# Shaping an antibody Fv against UbiE

How can an antibody grip a surface that mixes acidic side chains with aromatic rings? The rings invite hydrophobic contact, but carboxylates are costly to bury without polar partners. That is the problem at this site on UbiE, the ubiquinone/menaquinone biosynthesis C-methyltransferase from Actinomycetes.

Target: MQADAGALPFADGSFDLACSAYGALPFVADPVQVLREVRRVLRPGGRFVFSVTHPIRWAFPDEPGPEGLSVAASYFDRTPYVEQDEQGRAVYVEHHRTLGDRVRDVVAAGLRLVDLVEPEWPAWNSQEWGGWSPLRGNLIPGTAIFVCVRDQ

Starting Fv: VH: QVQLVQSGAEVKKPGASVKVSCKASGYDFTKFFIHWVRQAPGQGLEWMGYIFPYNGFTKYHQNFKDRVTMTRDTSISTAYMELSRLRSDDTAVYYCARKPHGLHFGGYFLYWGQGTTVTVSS VL: DIVMSQSPSSLSASVGDRVTITCKSSQSLDIIFIGKSLLAWYQQKPGKSPKLLIYWASTRASGVPDRFSGSGSGTDFTLTISSLQPEDFATYYCQQGMGRTTFGQGTKLEIK

The two are predicted to dock like this:
């Protein structure tokens, strides 16, 4: 699929539901344009449900153990995380958006936020990876799920 | 670009200490753990521990816990690994390394220093 | 700690050969939440630091030629070089990214 998330290859009002699990939104400079395109392809009354890594995690280090429970960066520092190739070209970019930023982006795109779900760490998951663990997951949220509706 | 540049080769006698530096550039030094990994001649990679430059927290592998000290100087974006009471089997190349951002779901070392050879001999 | 076992310890092959290297972990590296396995492959040439080739078991790092591919899940993983080139002479390591990091013991690839 060779589609830009800011210009989806679908007609207006094509879907009743769209979903994105840890999708493109943290990786684009213009998340409002992506959300506008999602709105365009939804029918009136259609829903968009998307999840992202919880924005609070930006303030914490990438450590699953107790060292990862100390705030070590500003939640309000929106400097993107960038990885570059040998020619200095960006090959991975992560854009931090606060919870408030995400809500404002949804509203600016013409969607109505009807719910924001912060799931608790599931009891069945004992795995540790990156900054993820039962220790941290039982104390700080890992996921934010936005439930949005196109009204008109 | 992200770079990790290490201090030069060291020759030490048994019982001495060595302190290896790792100077970081191209990113905010305080936001990422610096890991230390060594490789004895003809051997594989052995994780030694890490330091979090923001607050100085460290975790050491049990094999090194009583002999290793990891520190940093945030004013010059430099991490240090000091290994004391050196033995001949501490002869190795010592690397500093950094992982990608955790939202990347990474658990791998994306950036490596060039390595520092430490030779321990009588 | 999760024990990582590589095989073979060494091998010789000719330019143009297809080469496979295997890595087994003492427990599953699958993360159900993201649908990926936390297994990485590194290439290390003599006198150089390791270079990341593959992460998430099968994703090539930037700038890595497409002749390198990774596969596998659970506890069993494979690195494949589809057409060996002279510059592929190196030692290859797998690494698990779960909790405390551990490496395989390495596979030395010699080109005839």
């Amino acid at each position: 699929m060779q589609a830009d998330a800011g210009a989806l290859p679908f007609a207006d009002g094509s879907f009743d539901l769209a979903c994105s699990a840890y999708g493109a939104l943290p990786f684009v400079a213009d998340p409002v344009q992506v959300l506008r395109e999602v709105r365009r392809v939804l029918r009136p009354g259609g829903r968009f449900v998307f999840s992202v890594t919880h924005p609070i995690r930006w303030a914490f280090p990438d450590e699953p153990g107790p060292e990862g429970l100390s705030v070590a960066a500003s939640y309000f520092d929106r400097t993107p995380y960038v990885e570059q190739d040998e020619q200095g070209r960006a090959v991975y970019v992560e854009h931090h958006r606060t919870l408030g930023d995400r809500v404002r982006d949804v509203v600016a795109a013409g969607l109505r936020l009807v719910d924001l779900v912060e799931p608790e760490w599931p009891a069945w998951n004992s795995q540790e990876w990156g900054g993820w663990s039962p220790l941290r997951g039982n104390l700080i949220p890992g996921t934010a799920i936005f439930v949005c509706v196109r009204d008109q | 670009q992200v770079q990790l540049v290490q201090s030069g080769a060291e020759v030490k006698k048994p019982g001495a200490s060595v302190k290896v530096s790792c100077k970081a550039s191209g990113y905010d030094f305080t936001k990422f753990f610096i890991h230390w990994v060594r490789q004895a001649p003809g051997q594989g990679l052995e994780w030694m521990g890490y330091i979090f430059p923001y607050n100085g927290f460290t975790k050491y592998h049990q094999n090194f816990k009583d002999r290793v000290t990891m520190t940093r100087d945030t004013s010059i974006s430099t991490a240090y690994m000091e290994l004391s009471r050196l033995r001949s089997d501490d002869t190795a190349v010592y690397y500093c390394a950094r992982k990608p951002h955790g939202l990347h779901f990474g658990g791998y070392f994306l950036y490596w220093g060039q390595g520092t050879t430490v030779t321990v001999s009588s | 700690d999760i024990v990582m076992s590589q095989s073979p310890s060494s091998l010789s092959a000719s330019v143009g050969d297809r080469v496979t290297i295997t890595c087994k972990s003492s427990q599953s590296l699958d993360i159900i939440f993201i649908g990926k396995s936390l297994l990485a492959w590194y290439q290390q040439k003599p006198g150089k630091s390791p270079k990341l080739l593959i992460y998430w078991a099968s994703t090539r790092a930037s700038g890595v030629p497409d002749r390198f591919s990774g596969s596998g899940s659970g506890t069993d993983f494979t690195l494949t070089i589809s057409s060996l080139q002279p510059e592929d002479f190196a030692t290859y390591y797998c690494q698990q990214g779960m909790g405390r990091t551990t490496f395989g013991q390495g596979t030395k690839l010699e080109i005839k």

Every structure and outcome here is computed, and nothing is measured. Antibody residues carry HC (heavy chain) or LC (light chain) and are numbered sequentially along each chain; unprefixed residues are the target's. Each candidate is built on and compared with the current lead, initially the starting Fv.

## 1. LC I31P and LC L38I

Both original residues touch W129, and LC I31 also meets Q127. Is predicted binding stronger or weaker?

Result: Neither; about equal, so the current lead stays. Both replacements keep W129, although LC P31 loses Q127. Other aliphatic shapes seem acceptable beside this tryptophan.

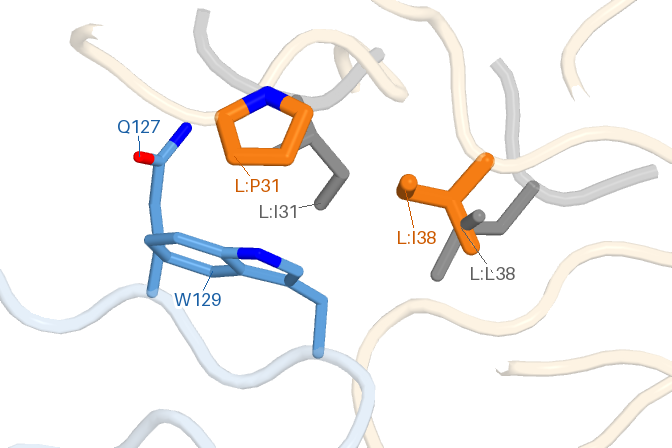
LC I31P and LC L38I near Q127 and W129, with old side chains gray, new ones orange and target residues blue. Here and below, any dashes link polar atoms that lie close in one sampled model; the discussion ignores those that don't recur across predictions.

## 2. HC F52W, HC H101W and HC F105M

HC F52 touches P61 and A72, HC H101 meets W58 and Y81, and HC F105 rests against W132. Is this set affinity-enhancing, affinity-reducing or affinity-neutral?

Result: Affinity-neutral in prediction, and not kept. HC W52 adds E67 and S70, HC W101 trades W58 for P61, and HC M105 shifts to Y92. Losing the salt bridge from HC K31 to D77 may offset any gain.

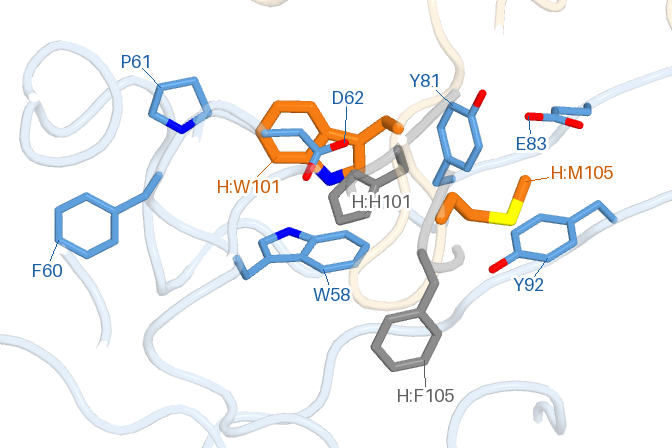
HC H101W and HC F105M with W58, P61, Y81 and Y92.

## 3. HC H101R, HC H104Y and LC F33M

HC H101 lies against W58 and Y81, HC H104 against Y92, and LC F33 against W129. Is the modelled effect on affinity enhancing, neutral or detrimental?

Result: Enhancing; this becomes the current lead. HC R101 keeps the histidine's partners. HC Y104 reaches Y22 and F27, hydrogen-bonding to the Y22 backbone, while LC M33 spans Y22, W129 and W132. Wider aromatic coverage probably helps, though no mutation can be credited alone.

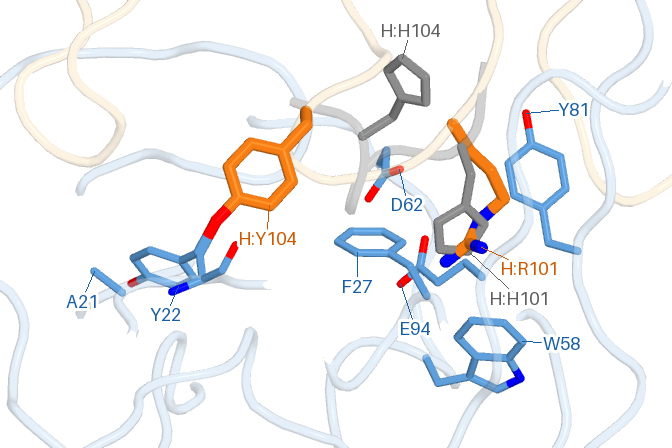
HC H101R and HC H104Y with Y22, F27, W58 and Y81.

## 4. HC G102E and LC I32M

The backbones of HC G102 and LC I32 hydrogen-bond to D62 and Q127 respectively, and the isoleucine touches W124. Stronger or weaker binding?

Result: Predicted to be far weaker, and discarded. Both bonds vanish, though HC E102 meets Y92 and LC M32 keeps W124. Glutamate plausibly suits these acidic surroundings poorly, and methionine may unsettle its loop.

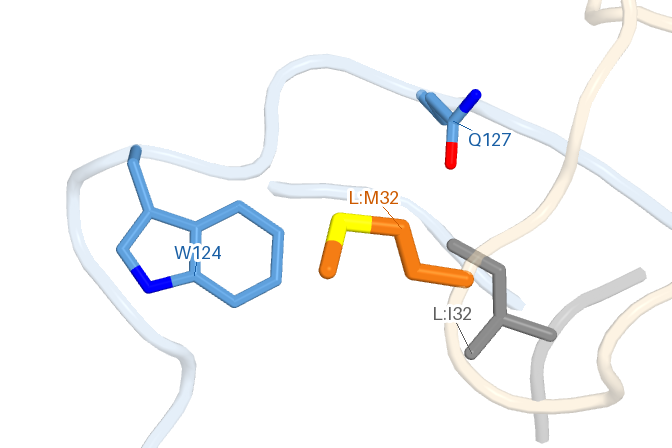
LC I32M beside W124 and Q127.

## 5. HC G102S, HC G107P and LC I34F

HC G102 bonds to D62, HC G107 has no steady partner, and LC I34 touches W129. Are these mutations affinity-enhancing, affinity-reducing or affinity-neutral?

Result: Affinity-enhancing as computed, and all are carried forward. HC S102 keeps the backbone bond, touches Y81 and hydrogen-bonds to Y92 and E94. LC F34 meets Y22, W129 and W132. A small hydroxyl and an added ring appear to suit their neighbours. HC P107 makes no steady contact but may stiffen CDR-H3.

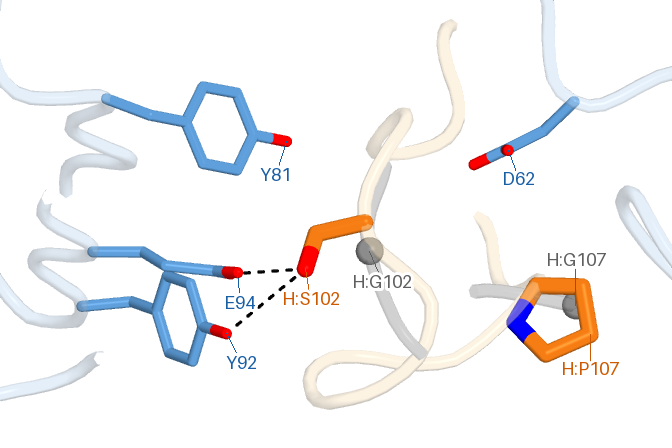
HC G102S and HC G107P with D62, Y81, Y92 and E94.

## 6. HC F32Y, HC S102Q and LC M98K

HC F32 leans on Y81, HC S102 bonds to D62, Y92 and E94, and LC M98 grazes Q127, E128 and W129. Is the expected effect on affinity enhancing, neutral or detrimental?

Result: Detrimental, so the current lead stands. HC Q102 loses the serine's hydrogen bonds and only brushes D62, while HC Y32 and LC K98 make faint contact. Glutamine may be too long for the serine's niche.

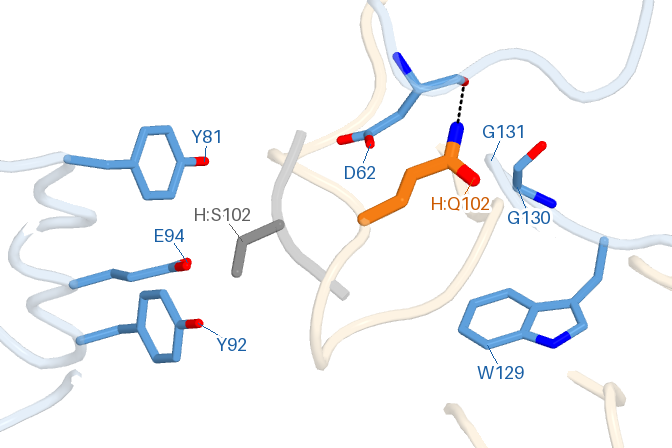
HC S102Q with D62, Y81, Y92 and E94.

## 7. HC R98Y, HC Y104S and LC F34R

HC R98 forms a salt bridge with E83. HC Y104 now sits among Y22, P26, F27 and E94 and hydrogen-bonds to T53, while LC F34 touches Y22, W129 and W132. Does binding become stronger or weaker?

Result: Weaker in prediction, and not kept. HC Y98 hydrogen-bonds to Y81 and E83, and HC S104 to Y92 and E94, while LC R34 loses W132. The new bonds apparently cannot replace the charge pairing and ring contacts.

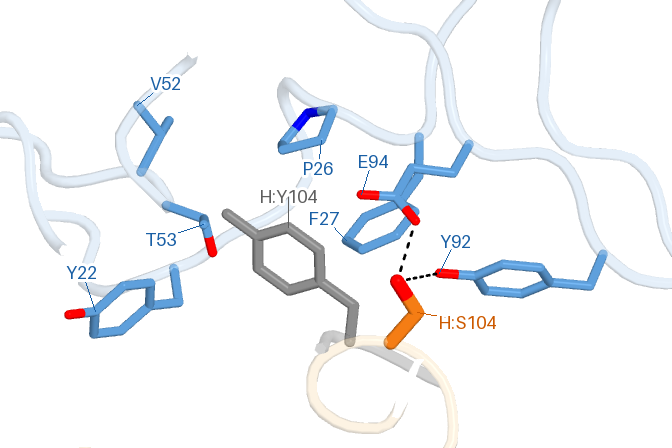
HC Y104S with Y22, F27, T53, Y92 and E94.

## 8. HC L103P and LC I31V

HC L103 touches T53 and W132, and LC I31 touches W129. Is this pair affinity-enhancing, affinity-reducing or affinity-neutral?

Result: Affinity-enhancing as modelled; both join the current lead. HC P103 keeps the leucine's partners and adds W129, which LC V31 also retains. Elsewhere, LC M33 gains contact with Y22. Proline may hold CDR-H3 against the tryptophans, though its effect is not isolated.

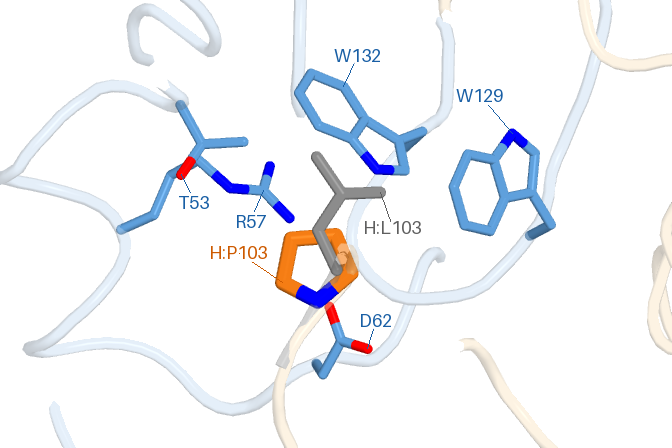
HC L103P with T53, W129 and W132.

## 9. HC Y104V, LC I32T and LC G99K

HC Y104 fills the pocket around Y22, F27 and T53. LC I32 contacts W124 and Q127, and LC G99 shares a backbone hydrogen bond with E128. Is the predicted effect on affinity enhancing, neutral or detrimental?

Result: Strongly detrimental, and discarded. HC V104 keeps only F27, and LC T32 loses Q127. LC K99 adds a salt bridge to E128, but the underfilled pocket and loosened CDR-L1 probably outweigh it.

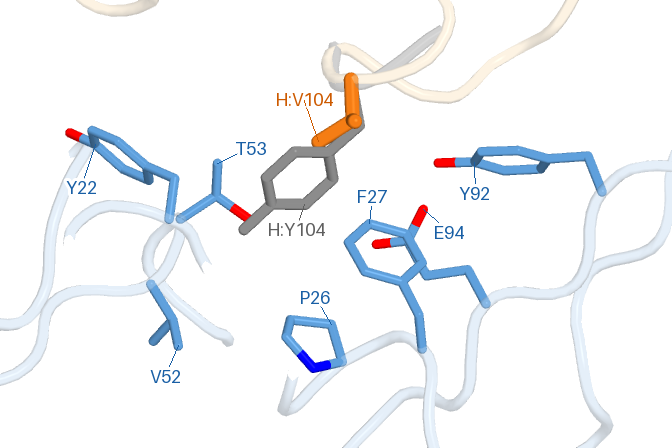
HC Y104V with Y22, P26, F27 and T53.

## 10. HC Y104F, LC F34M and LC M98H

HC Y104 hydrogen-bonds to the side chain and backbone of T53. LC F34 touches Y22 and W129, and LC M98 skims Q127 through W129. Is binding expected to be stronger or weaker?

Result: Weaker, so the current lead stays. HC F104 remains in the pocket without bonding to T53, and LC M34 loses Y22, while LC H98 bonds to the E128 backbone. The missing hydroxyl, the missing LC ring or both may be responsible.

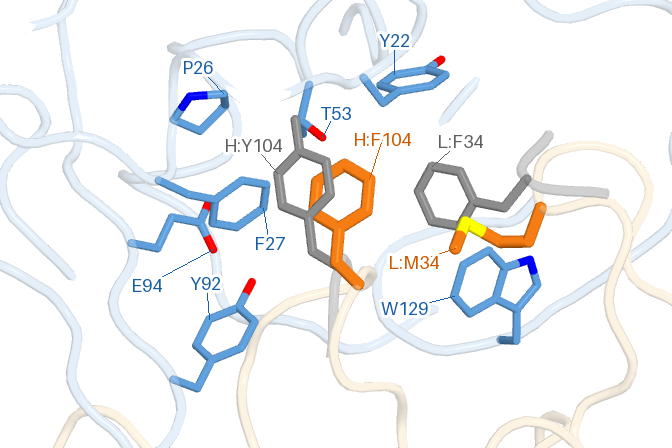
HC Y104F and LC F34M with Y22, F27, T53 and W129.

## 11. HC F57M and HC F105D

HC F57 lies against E67, and HC F105 now against Y92. Are these mutations affinity-enhancing, affinity-reducing or affinity-neutral?

Result: Sharply affinity-reducing in prediction, and dropped. Both contacts persist, but HC D105 puts a negative charge near E83. Repulsion is the likeliest cause, although HC M57 may contribute.

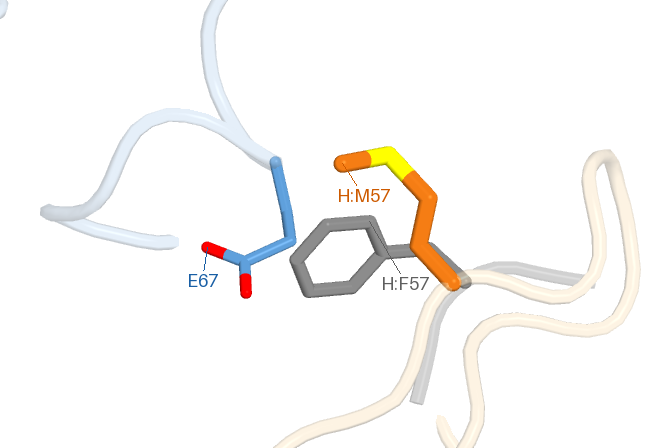
HC F57M beside E67.

## 12. HC F105L and LC D30L

HC F105 touches Y92, and the LC D30 backbone hydrogen-bonds to Q127. Is the computed effect on affinity enhancing, neutral or detrimental?

Result: Neutral, leaving the current lead unchanged. Both interactions survive. Leucine seems an adequate hydrophobic partner for Y92, and the backbone bond apparently does not need aspartate.

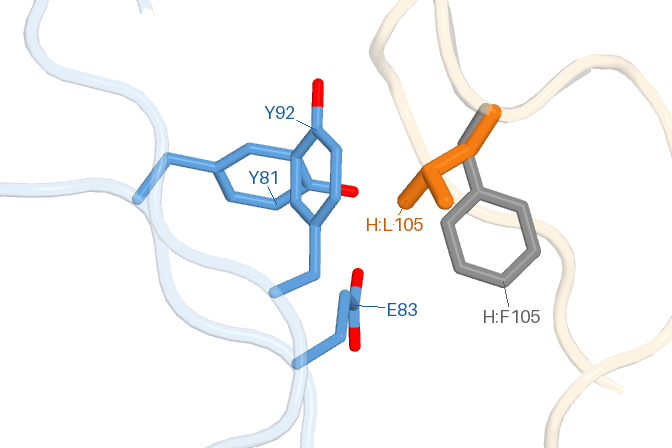
HC F105L with Y81, E83 and Y92.

## 13. HC Y54Q, HC R98H and LC I32Q

HC Y54 touches A72, HC R98 pairs with E83, and LC I32 contacts W124 and Q127. Is modelled binding stronger or weaker?

Result: Far weaker, and not kept. HC Q54 retains A72, but HC H98 offers E83 only a hydrogen bond, and LC Q32 loses Q127. The missing salt bridge and backbone bond are plausible causes, echoing the other replacements at these positions.

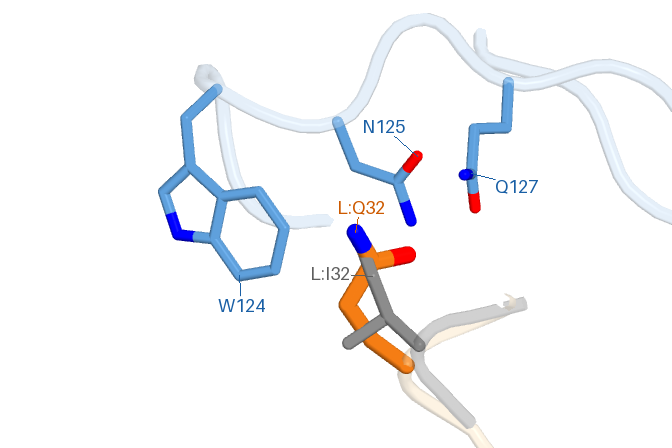
LC I32Q with W124, N125 and Q127.

## 14. HC Y50F and LC M98L

HC Y50 hydrogen-bonds to E63 and E67, while LC M98 lightly brushes Q127 through W129. Is this pair affinity-enhancing, affinity-reducing or affinity-neutral?

Result: Affinity-neutral as predicted, so the current lead stays. HC F50 loses the bonds but still touches E63, and LC L98 settles against Q127 and W129. Loss and gain may cancel, or both may be minor.

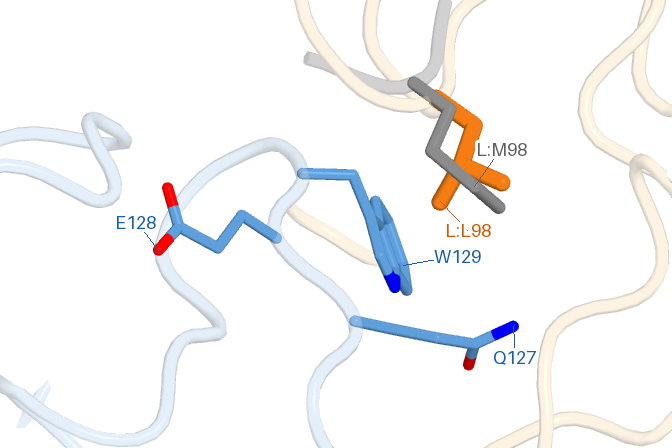
LC M98L with Q127, E128 and W129.

## What does this target want from a binder?

Candidate 8 is the best overall and is predicted to be far better than the start. It carries HC H101R, HC G102S, HC L103P, HC H104Y, HC G107P, LC I31V, LC F33M and LC I34F.

Final Fv: VH: QVQLVQSGAEVKKPGASVKVSCKASGYDFTKFFIHWVRQAPGQGLEWMGYIFPYNGFTKYHQNFKDRVTMTRDTSISTAYMELSRLRSDDTAVYYCARKPRSPYFGPYFLYWGQGTTVTVSS VL: DIVMSQSPSSLSASVGDRVTITCKSSQSLDVIMFGKSLLAWYQQKPGKSPKLLIYWASTRASGVPDRFSGSGSGTDFTLTISSLQPEDFATYYCQQGMGRTTFGQGTKLEIK

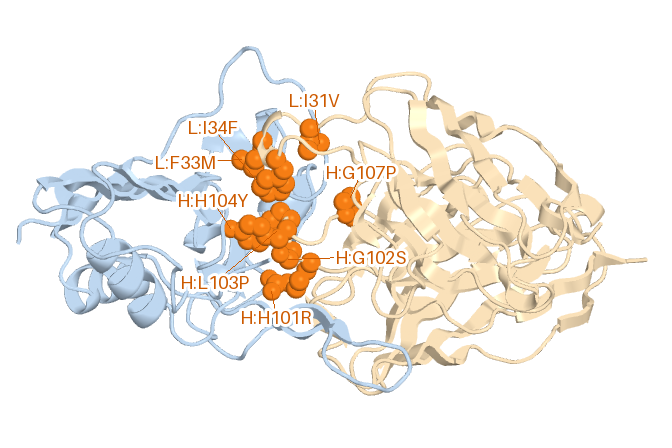
The final complex, with the target pale blue, the binder pale orange and side chains that differ from the start as orange spheres.

Because mutations come in groups, preferences at single positions are inferences. In CDR-H3, the predictions favor arginine at HC 98 for E83 and at HC 101 for Y81 and the W58 backbone. They also favor a small hydroxyl at HC 102 for Y92 and E94, proline at HC 103 against W129 and W132, tyrosine at HC 104 to fill its pocket and bond to T53, and a hydrophobic residue at HC 105.

In CDR-L1, they favor hydrophobic side chains around Y22, W124, W129 and W132, notably LC I32, LC M33 and LC F34. LC 30 and LC 31 appear more tolerant of change.

The predictions disfavor acidic residues at HC 102 or HC 105, long side chains at HC 102, small ones at HC 104, and replacements that cost HC 98 its salt bridge or LC 32 its backbone bond to Q127.